Swapping side chains in an antibody against Immunity protein 48

The target was Immunity protein 48 from Eubacteriales: MEVSEYFQAANYISDEIFRASKTDTSKMNEQEKQIMGAFCFGALNGYSLENRISTVQIQSAMIAILVQKLQYDPSVAAQFFDFLVKCAEKDYHPTMNVIIHRGVEGYYQLEDSNKLRENISYIHKMVKKYNK

The starting binder was an antibody Fv, a pair of heavy and light variable domains: VH: EVQLQESGPSLVKPSQTLSLTCSVTGDSVTSDFWSWIRKFPGNKLEYMGYIDYRGSASYHPSLKSRISITRDTSKNQYYLQLNSVTTEDTATYYCASLSLDVWGAGTTVTVSS VL: DIVLTQSPATLSVTPGDSVSLSCRASQSIIINLHWYQQKSHESPRLLIKYASELESGIPSRFSGSGSGTDFTLSINSVETEDFGMYFCQQDYDILGTFGGGTKLEIK

Predicted complex (target, then binder):
């Protein structure tokens, strides 16, 4: 898959996810950013199940999302990507693993904004926030 | 206001099962991640595990073979069971919600013959 | 396993002094590091989340910094109510490890 094509797909996927959550990314706290980053990572892995994209392409697209949309410093974004890869393994971080798997489902919900919104809302309800 | 209160025995004999109850008021036991944490003599803290919103439990690997965390939604309580205790399990046990930063007062359990 | 090493083990100070407490992780935990205070006969209290986010209701004399493996809790002008134990805790894996603690005591 060409570089511009998978970046365009990643931008579309992440934009639909953030739009469904109705959350201003400039006002997210760190917990919210990690939840949404994990969900986006899951959705990109869902995309990769239907498209031939490499792990390097997923990494590049995910780091771009973290830096450009979630305002991470690039070195922190790279470390957070490595963390997300670890969390994809069962039992490393069970809470983050659930969020990633919900993100895979989210990819298949992109054309059903009600289901996508319900999925994201469920994740936020399931994972308590410090600012409650 | 969310409040947590531990209850259970203060003395348990080696090889027995330690059973503790956490009573939750001001929130539903189904609406958060509820943890058990213990403090050993010498002020070391150990995160033992939690039970999540769905009732699924996750445990520290060093305890996984002998720990169980469960809940009773009708009583709004969650529970710790720790099997085959030794004197090294002597500690103050806390129930807590780390996301809300709400802790019980703690209950001191001594394991002794 | 992720090990959190806190130093010093004990810090003796006079009220009004400014101090820094160290927490070092055995591997990068990015910024998934939280700081707790525990006073004698009390339950722990969250001070700082995600390395630097001050918890609501915590005095501004407390601050946190660091990322990766090296983290610092700073107290600017220690007050008498600040004496007690300080713990760091990682939220990077299932272990949820606490550090060994630093005791802040009056000189």
């Amino acid at each position: 898959m060409e570089v511009s094509e998978y970046f365009q797909a990643a931008n579309y996927i992440s934009d639909e996810i953030f739009r469904a959550s109705k959350t201003d990314t400039s006002k997210m706290n760190e917990q919210e950013k990690q939840i949404m980053g994990a969900f986006c990572f899951g959705a990109l892995n869902g995309y990769s199940l239907e498209n031939r994209i490499s792990t390097v392409q997923i990494q590049s697209a995910m780091i771009a999302i973290l830096v450009q949309k979630l305002q991470y410093d690039p070195s922190v974004a790279a470390q957070f990507f490595d963390f997300l890869v670890k969390c994809a393994e069962k039992d490393y971080h069970p809470t983050m693993n659930v969020i990633i798997h919900r993100g895979v489902e989210g990819y298949y919900q992109l054309e059903d904004s009600n289901k996508l919104r319900e999925n994201i809302s469920y994740i936020h309800k399931m994972v308590k926030k410090y600012n409650k | 206001e969310v409040q947590l209160q531990e209850s259970g025995p203060s003395l348990v004999k080696p090889s027995q099962t330690l059973s503790l109850t956490c009573s939750v008021t001001g929130d539903s036991v189904t609406s958060d991640f509820w943890s058990w944490i213990r403090k050993f003599p010498g002020n070391k803290l150990e995160y033992m595990g939690y039970i999540d919103y769905r009732g699924s439990a996750s445990y520290h690997p060093s305890l996984k073979s002998r720990i169980s965390i469960t809940r009773d939604t009708s009583k709004n309580q969650y529970y710790l069971q720790l099997n085959s205790v030794t004197t090294e399990d002597t500690a103050t046990y806390y129930c807590a919600s780390l996301s809300l930063d709400v802790w019980g007062a703690g209950t001191t359990v001594t394991v002794s013959s | 396993d992720i090990v959190l090493t806190q130093s010093p083990a004990t810090l003796s100070v006079t009220p009004g002094d400014s101090v820094s407490l160290s927490c070092r992780a055995s591997q990068s935990i990015i910024i998934n590091l939280h700081w707790y205070q525990q006073k004698s006969h009390e339950s722990p209290r969250l001070l700082i989340k995600y390395a630097s986010e001050l918890e609501s209701g915590i005095p501004s004399r407390f601050s946190g910094s660091g990322s990766g493996t090296d983290f610092t809790l700073s107290i600017n002008s220690v007050e008498t109510e600040d004496f007690g134990m300080y713990f760091c805790q990682q939220d990077y894996d299932i272990l949820g490890t606490f550090g060994g603690g630093t005791k802040l005591e009056i000189k």

The site was largely helical. The light chain met Glu30, Gln34, Phe83 and a loop around Tyr92, while the heavy chain met Thr95, Tyr122 and Met126. Binder residues carry H: or L: for heavy or light, target residues have no prefix, and numbering is sequential along each chain. Nothing was measured experimentally; all structures and binding effects were computational predictions.

The first design carried H:S99F/L:I30L. H:Ser99 had only grazed Lys128, whereas L:Ile30 had rested against Gln79, Phe80 and Phe83. Predicted binding was far worse than that of the starting design. No reliable pose emerged, so new contacts could not explain the loss.

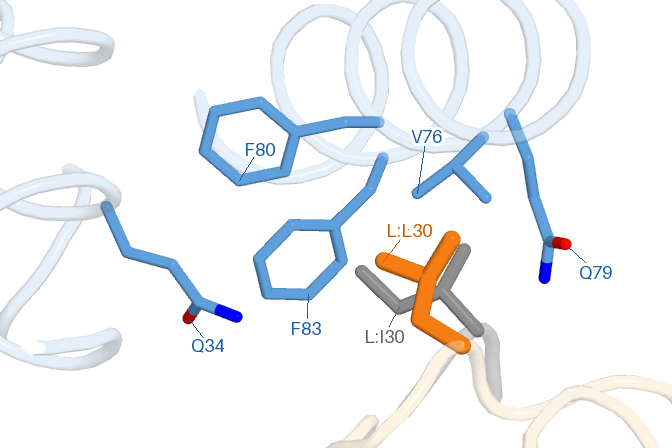
L:I30L is shown near Gln79, Phe80 and Phe83, with the old side chain gray, the new one orange and target residues blue. Only one of the repeated predictions is pictured each time, with dashes for its possible hydrogen bonds; the description keeps to bonds found in a majority of the models.

In H:D32G/L:I31S, the aspartate had lacked a steady partner and the isoleucine had leaned on Glu30. The pair was predicted to lower affinity sharply. The binder could not be placed confidently; serine may have offered too little packing surface, or glycine may have loosened CDR-H1, the first heavy-chain binding loop.

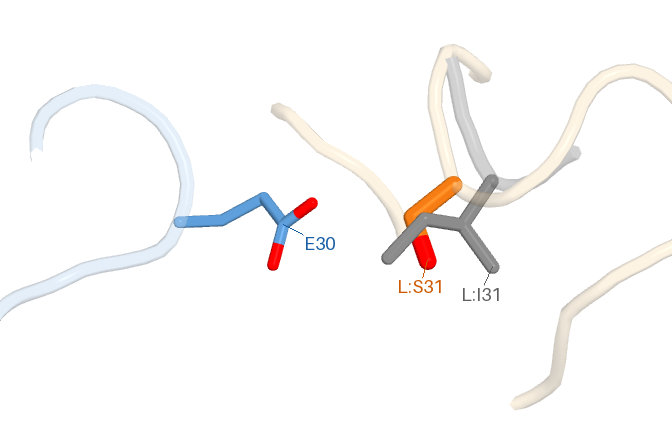
L:I31S is shown beside Glu30.

The swaps L:K49M/L:Y50T replaced a framework lysine that had brushed Asn131 and a CDR-L2 tyrosine that had covered Glu30, Gln31 and Gln34. Modelled engagement was severely impaired. The pose was uncertain, but a short threonine probably could not cover the same area as an aromatic ring, and losing the lysine's charge may also have mattered.

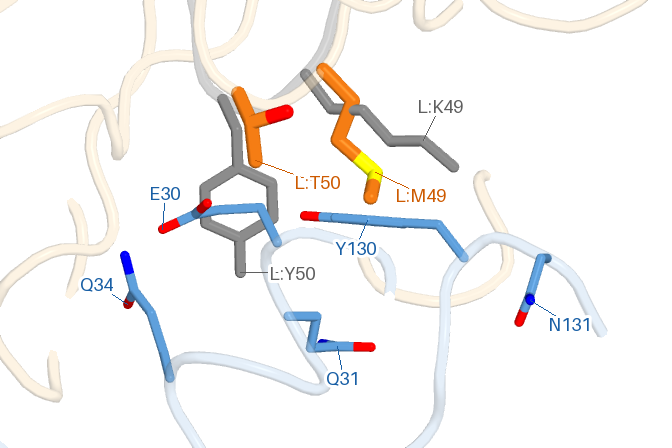
L:K49M/L:Y50T is overlaid on the earlier pose near Glu30, Gln31, Gln34 and Asn131.

Next came H:F33Y/L:I94Y. H:Phe33 had touched Thr95 and Met126, while L:Ile94 in CDR-L3 had sat against Pro94 and shared a backbone hydrogen bond with Tyr92. The swaps were expected to make the antibody bind much worse. No dependable complex resulted, and either larger side chain might have crowded its neighbours.

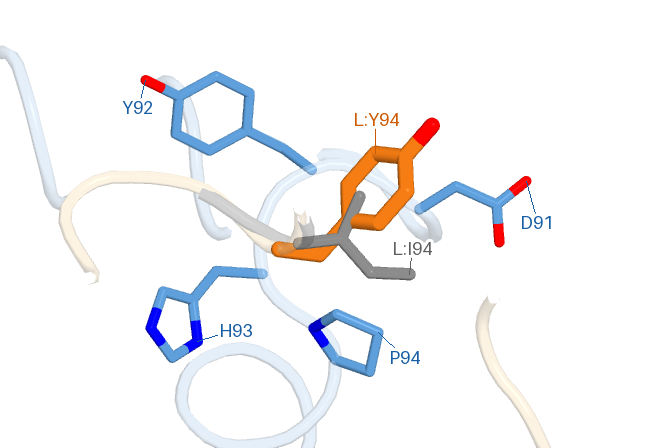
L:I94Y is shown with Asp91, Tyr92, His93 and Pro94.

The design H:D27Q/H:Y53F changed an aspartate that had formed a salt bridge with Lys128 and a CDR-H2 tyrosine that had lain against Tyr122 and Met126. Its interface was computed to bind far worse. New contacts could not be assigned, but these conservative-looking swaps removed a charge and a hydroxyl, either of which may have been needed.

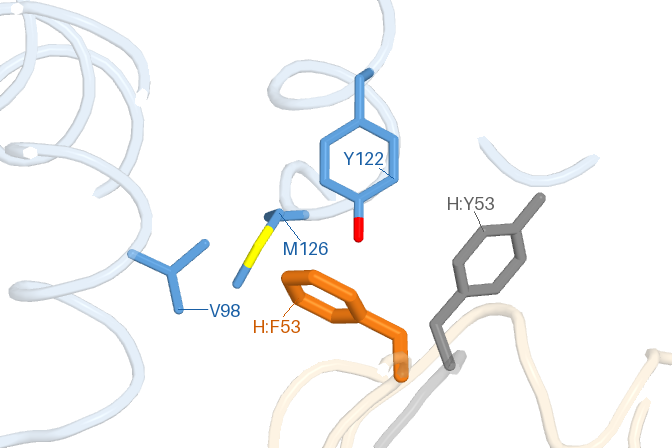
H:Y53F is shown with Val98, Tyr122 and Met126.

In L:Y50R/L:Y92R, arginines replaced the ring beside Glu30 and another in CDR-L3, which had contacted Phe83, Lys86 and Tyr92 and hydrogen-bonded to Lys86. The predicted effect was much weaker binding, without a trustworthy pose. Flexible, charged side chains were plausibly poor substitutes for flat rings.

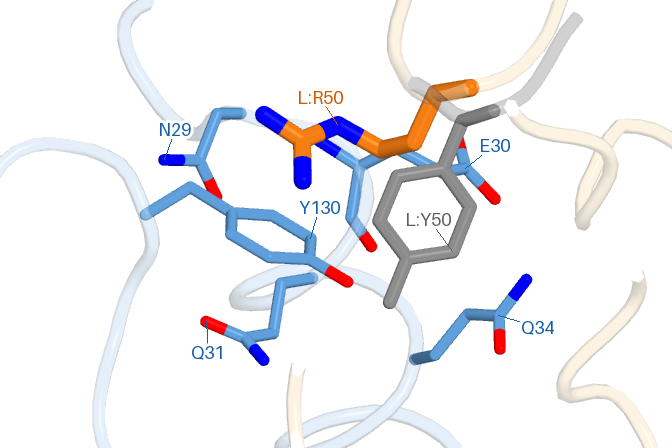
L:Y50R is overlaid on the earlier pose near Glu30, Gln31 and Gln34.

The pair H:S31G/L:Y50L altered a serine with no steady contact and, again, the tyrosine over Glu30, Gln31 and Gln34. Computed binding fell far below that of the best design so far, and the pose was unresolved. Threonine, arginine and leucine had now all accompanied losses here, suggesting a need for tyrosine, although none was tried alone.

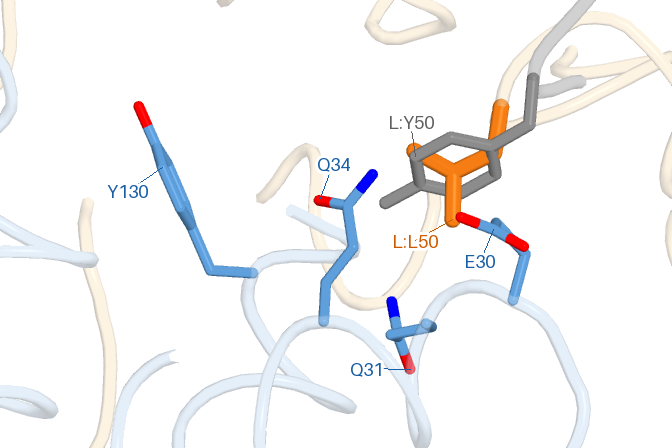
L:Y50L is shown with Glu30, Gln31, Gln34 and Tyr130.

With H:D27I/L:Y92E, the swaps fell on the salt-bridge partner of Lys128 and the ring against Phe83. This variant was predicted to lose much of its affinity. No clear placement emerged; losing the charge pair or putting a carboxylate against a hydrophobic ring could each have been costly.

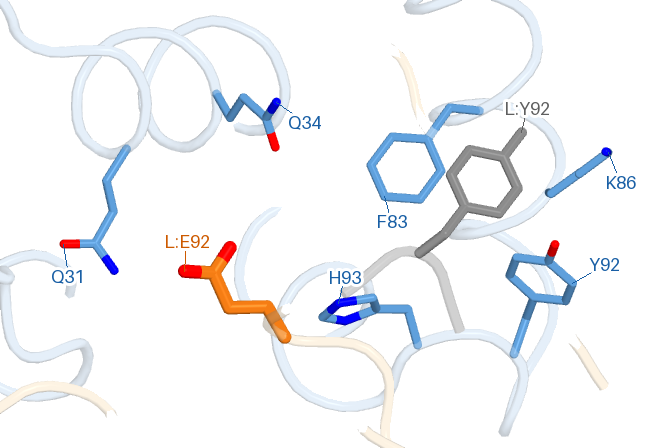
L:Y92E is overlaid on the earlier pose near Phe83, Lys86 and Tyr92.

The design H:Y53L/L:D93N replaced the ring against Tyr122 and Met126 and an aspartate that had touched Tyr92. Engagement was expected to suffer badly, and the complex was again uncertain. Both replacements of H:Tyr53 had fared poorly, hinting that tyrosine mattered, though the partner swaps clouded that inference. The starting sequence remained the best design so far.

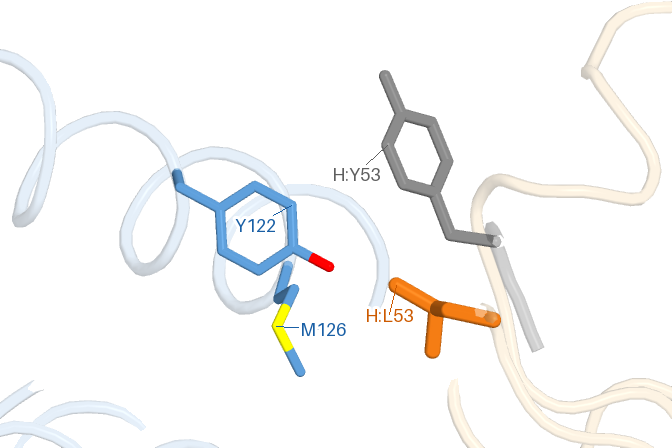
H:Y53L is shown with Tyr122 and Met126.

In H:L98I/L:D91E, the CDR-H3 leucine had made no steady contact, and the CDR-L3 aspartate had hydrogen-bonded to His93. The swaps were predicted to make the antibody bind better, and both were kept. H:Ile98 still lacked a steady partner, while L:Glu91 made a backbone hydrogen bond to His93. These similar contacts did not explain the gain.

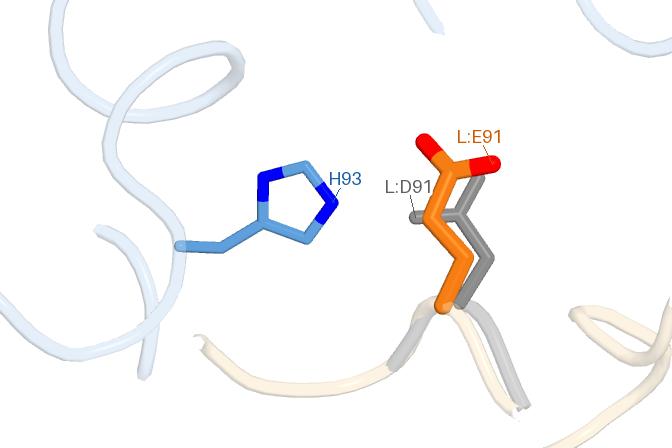
L:D91E is shown beside His93.

On that background came H:S31D/H:D32G, where the serine had no stable partner and the aspartate only skimmed Met126 and Lys129. The modelled interface bound far better, making this the best design so far. H:Asp31 settled against Lys125 and Met126 and formed a salt bridge with Lys125, while H:Gly32 just grazed Met126. Elsewhere, H:Phe33 reached Val127, and H:Tyr50 gained hydrogen bonds to Thr95, including its backbone. Moving the negative charge one position may have let the loop sit better against this lysine-rich stretch. Since H:D32G had earlier accompanied a large loss, glycine was no guarantee of improvement.

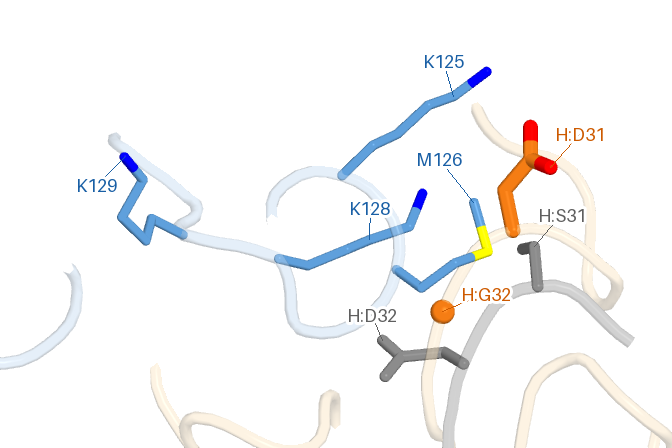
H:S31D/H:D32G is shown with Lys125, Met126, Lys128 and Lys129.

The following design added H:I98N/L:I31F. By then H:Ile98 rested on Val127, and L:Ile31 still touched Glu30. Predicted binding grew stronger, and both swaps were carried forward. H:Asn98 hydrogen-bonded to the backbones of Met126 and Val127, while L:Phe31 spanned Glu30, Tyr72 and Val76. H:Asp27 gained a salt bridge with Lys129, but H:Asp31 lost its bridge to Lys125, and hydrogen bonds from H:Ser99 to Gln31 and H:Asp101 to the Tyr130 backbone disappeared. The amide plausibly satisfied exposed backbone groups near a helix end, and the ring reached surface that isoleucine, and presumably serine, could not. Neither swap could be credited alone.

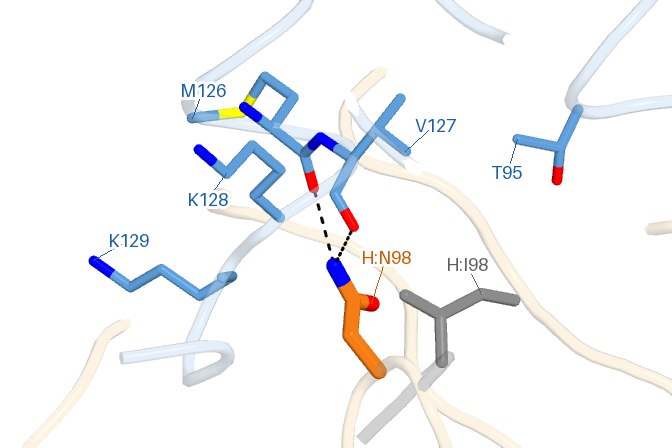
H:I98N is shown with Thr95, Met126, Val127 and Lys129.

In L:E55T/L:Y92F, the CDR-L2 glutamate had lightly contacted Tyr130 and Asn131, while the tyrosine had lain against Phe83 and Tyr92 and hydrogen-bonded to Lys86. Predicted binding was about level with the best design so far, and the swaps were not kept. L:Thr55 had no steady contact, L:Phe92 retained only Phe83, and L:Ile30 lost its contact with Phe83. Compared with arginine and glutamate at L:92, this suggested that the ring mattered more than its hydroxyl.

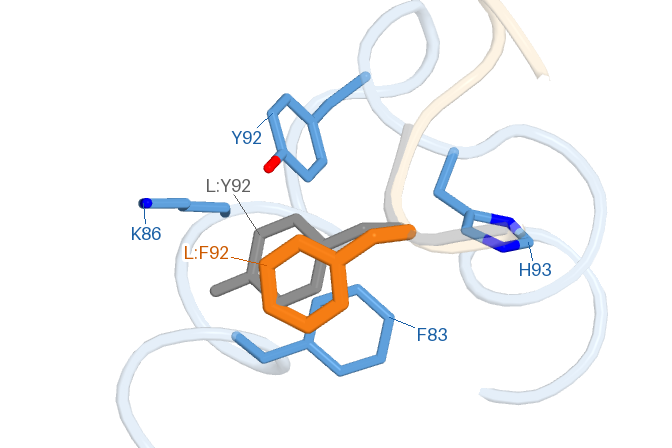
L:Y92F is shown with Phe83, Lys86, Tyr92 and His93.

The pair H:D52G/H:S58G changed CDR-H2, where the aspartate had brushed Val98 and the serine had rested on Pro94. It was predicted to reduce affinity greatly and was set aside. No convincing pose emerged; the glycines may have made the loop too flexible while removing its contact with Pro94.

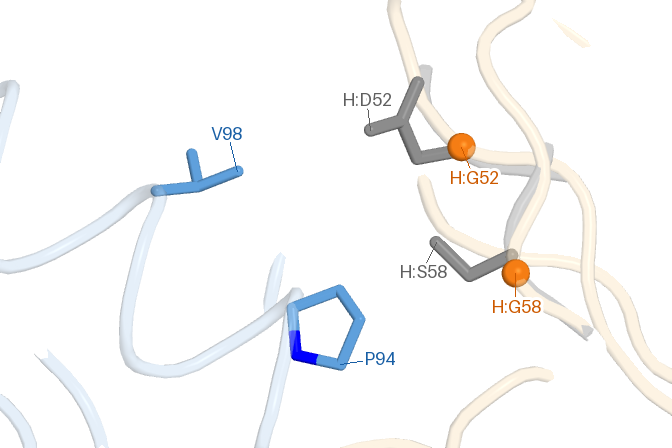
H:D52G/H:S58G is overlaid on the earlier pose near Pro94 and Val98.

The best design overall carried H:S31D/H:D32G/H:L98N/L:I31F/L:D91E and was predicted to bind far better than the start, with a confidently modelled interface: VH: EVQLQESGPSLVKPSQTLSLTCSVTGDSVTDGFWSWIRKFPGNKLEYMGYIDYRGSASYHPSLKSRISITRDTSKNQYYLQLNSVTTEDTATYYCASNSLDVWGAGTTVTVSS VL: DIVLTQSPATLSVTPGDSVSLSCRASQSIIFNLHWYQQKSHESPRLLIKYASELESGIPSRFSGSGSGTDFTLSINSVETEDFGMYFCQQEYDILGTFGGGTKLEIK

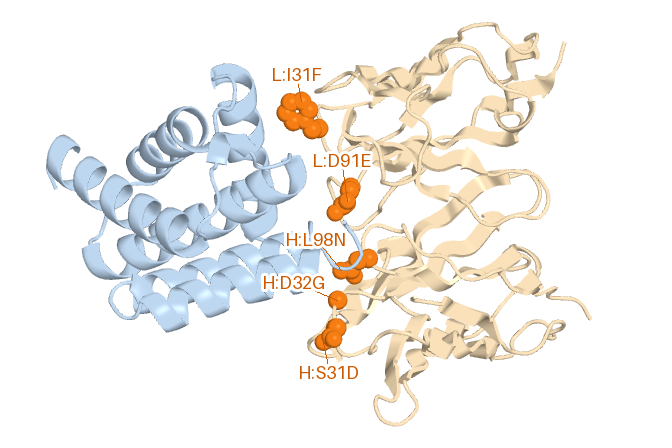
The whole final complex is shown with the target pale blue, the binder pale orange and side chains that differ from the start as orange spheres.

For this target, the predictions favored aromatic rings across the helices: H:Phe33 and H:Tyr53 around Met126, L:Tyr50 over Glu30 and Gln31, L:Phe31 toward Tyr72 and Val76, and tyrosine or phenylalanine at L:92 against Phe83. L:Ile30 and L:Ile94 supplied further hydrophobic packing, with L:Glu91 beside His93. Near Lys125 through Lys129, they favored acidic residues at H:27 and H:31, together with glycine at H:32 and an amide at H:98 able to bond to backbone. They disfavored designs that traded interface rings for aliphatic, small or charged side chains, neutralized H:Asp27, enlarged H:Phe33 and L:Ile94 together, or added a pair of glycines to CDR-H2. Because every design changed two residues, each single-position preference remained an inference.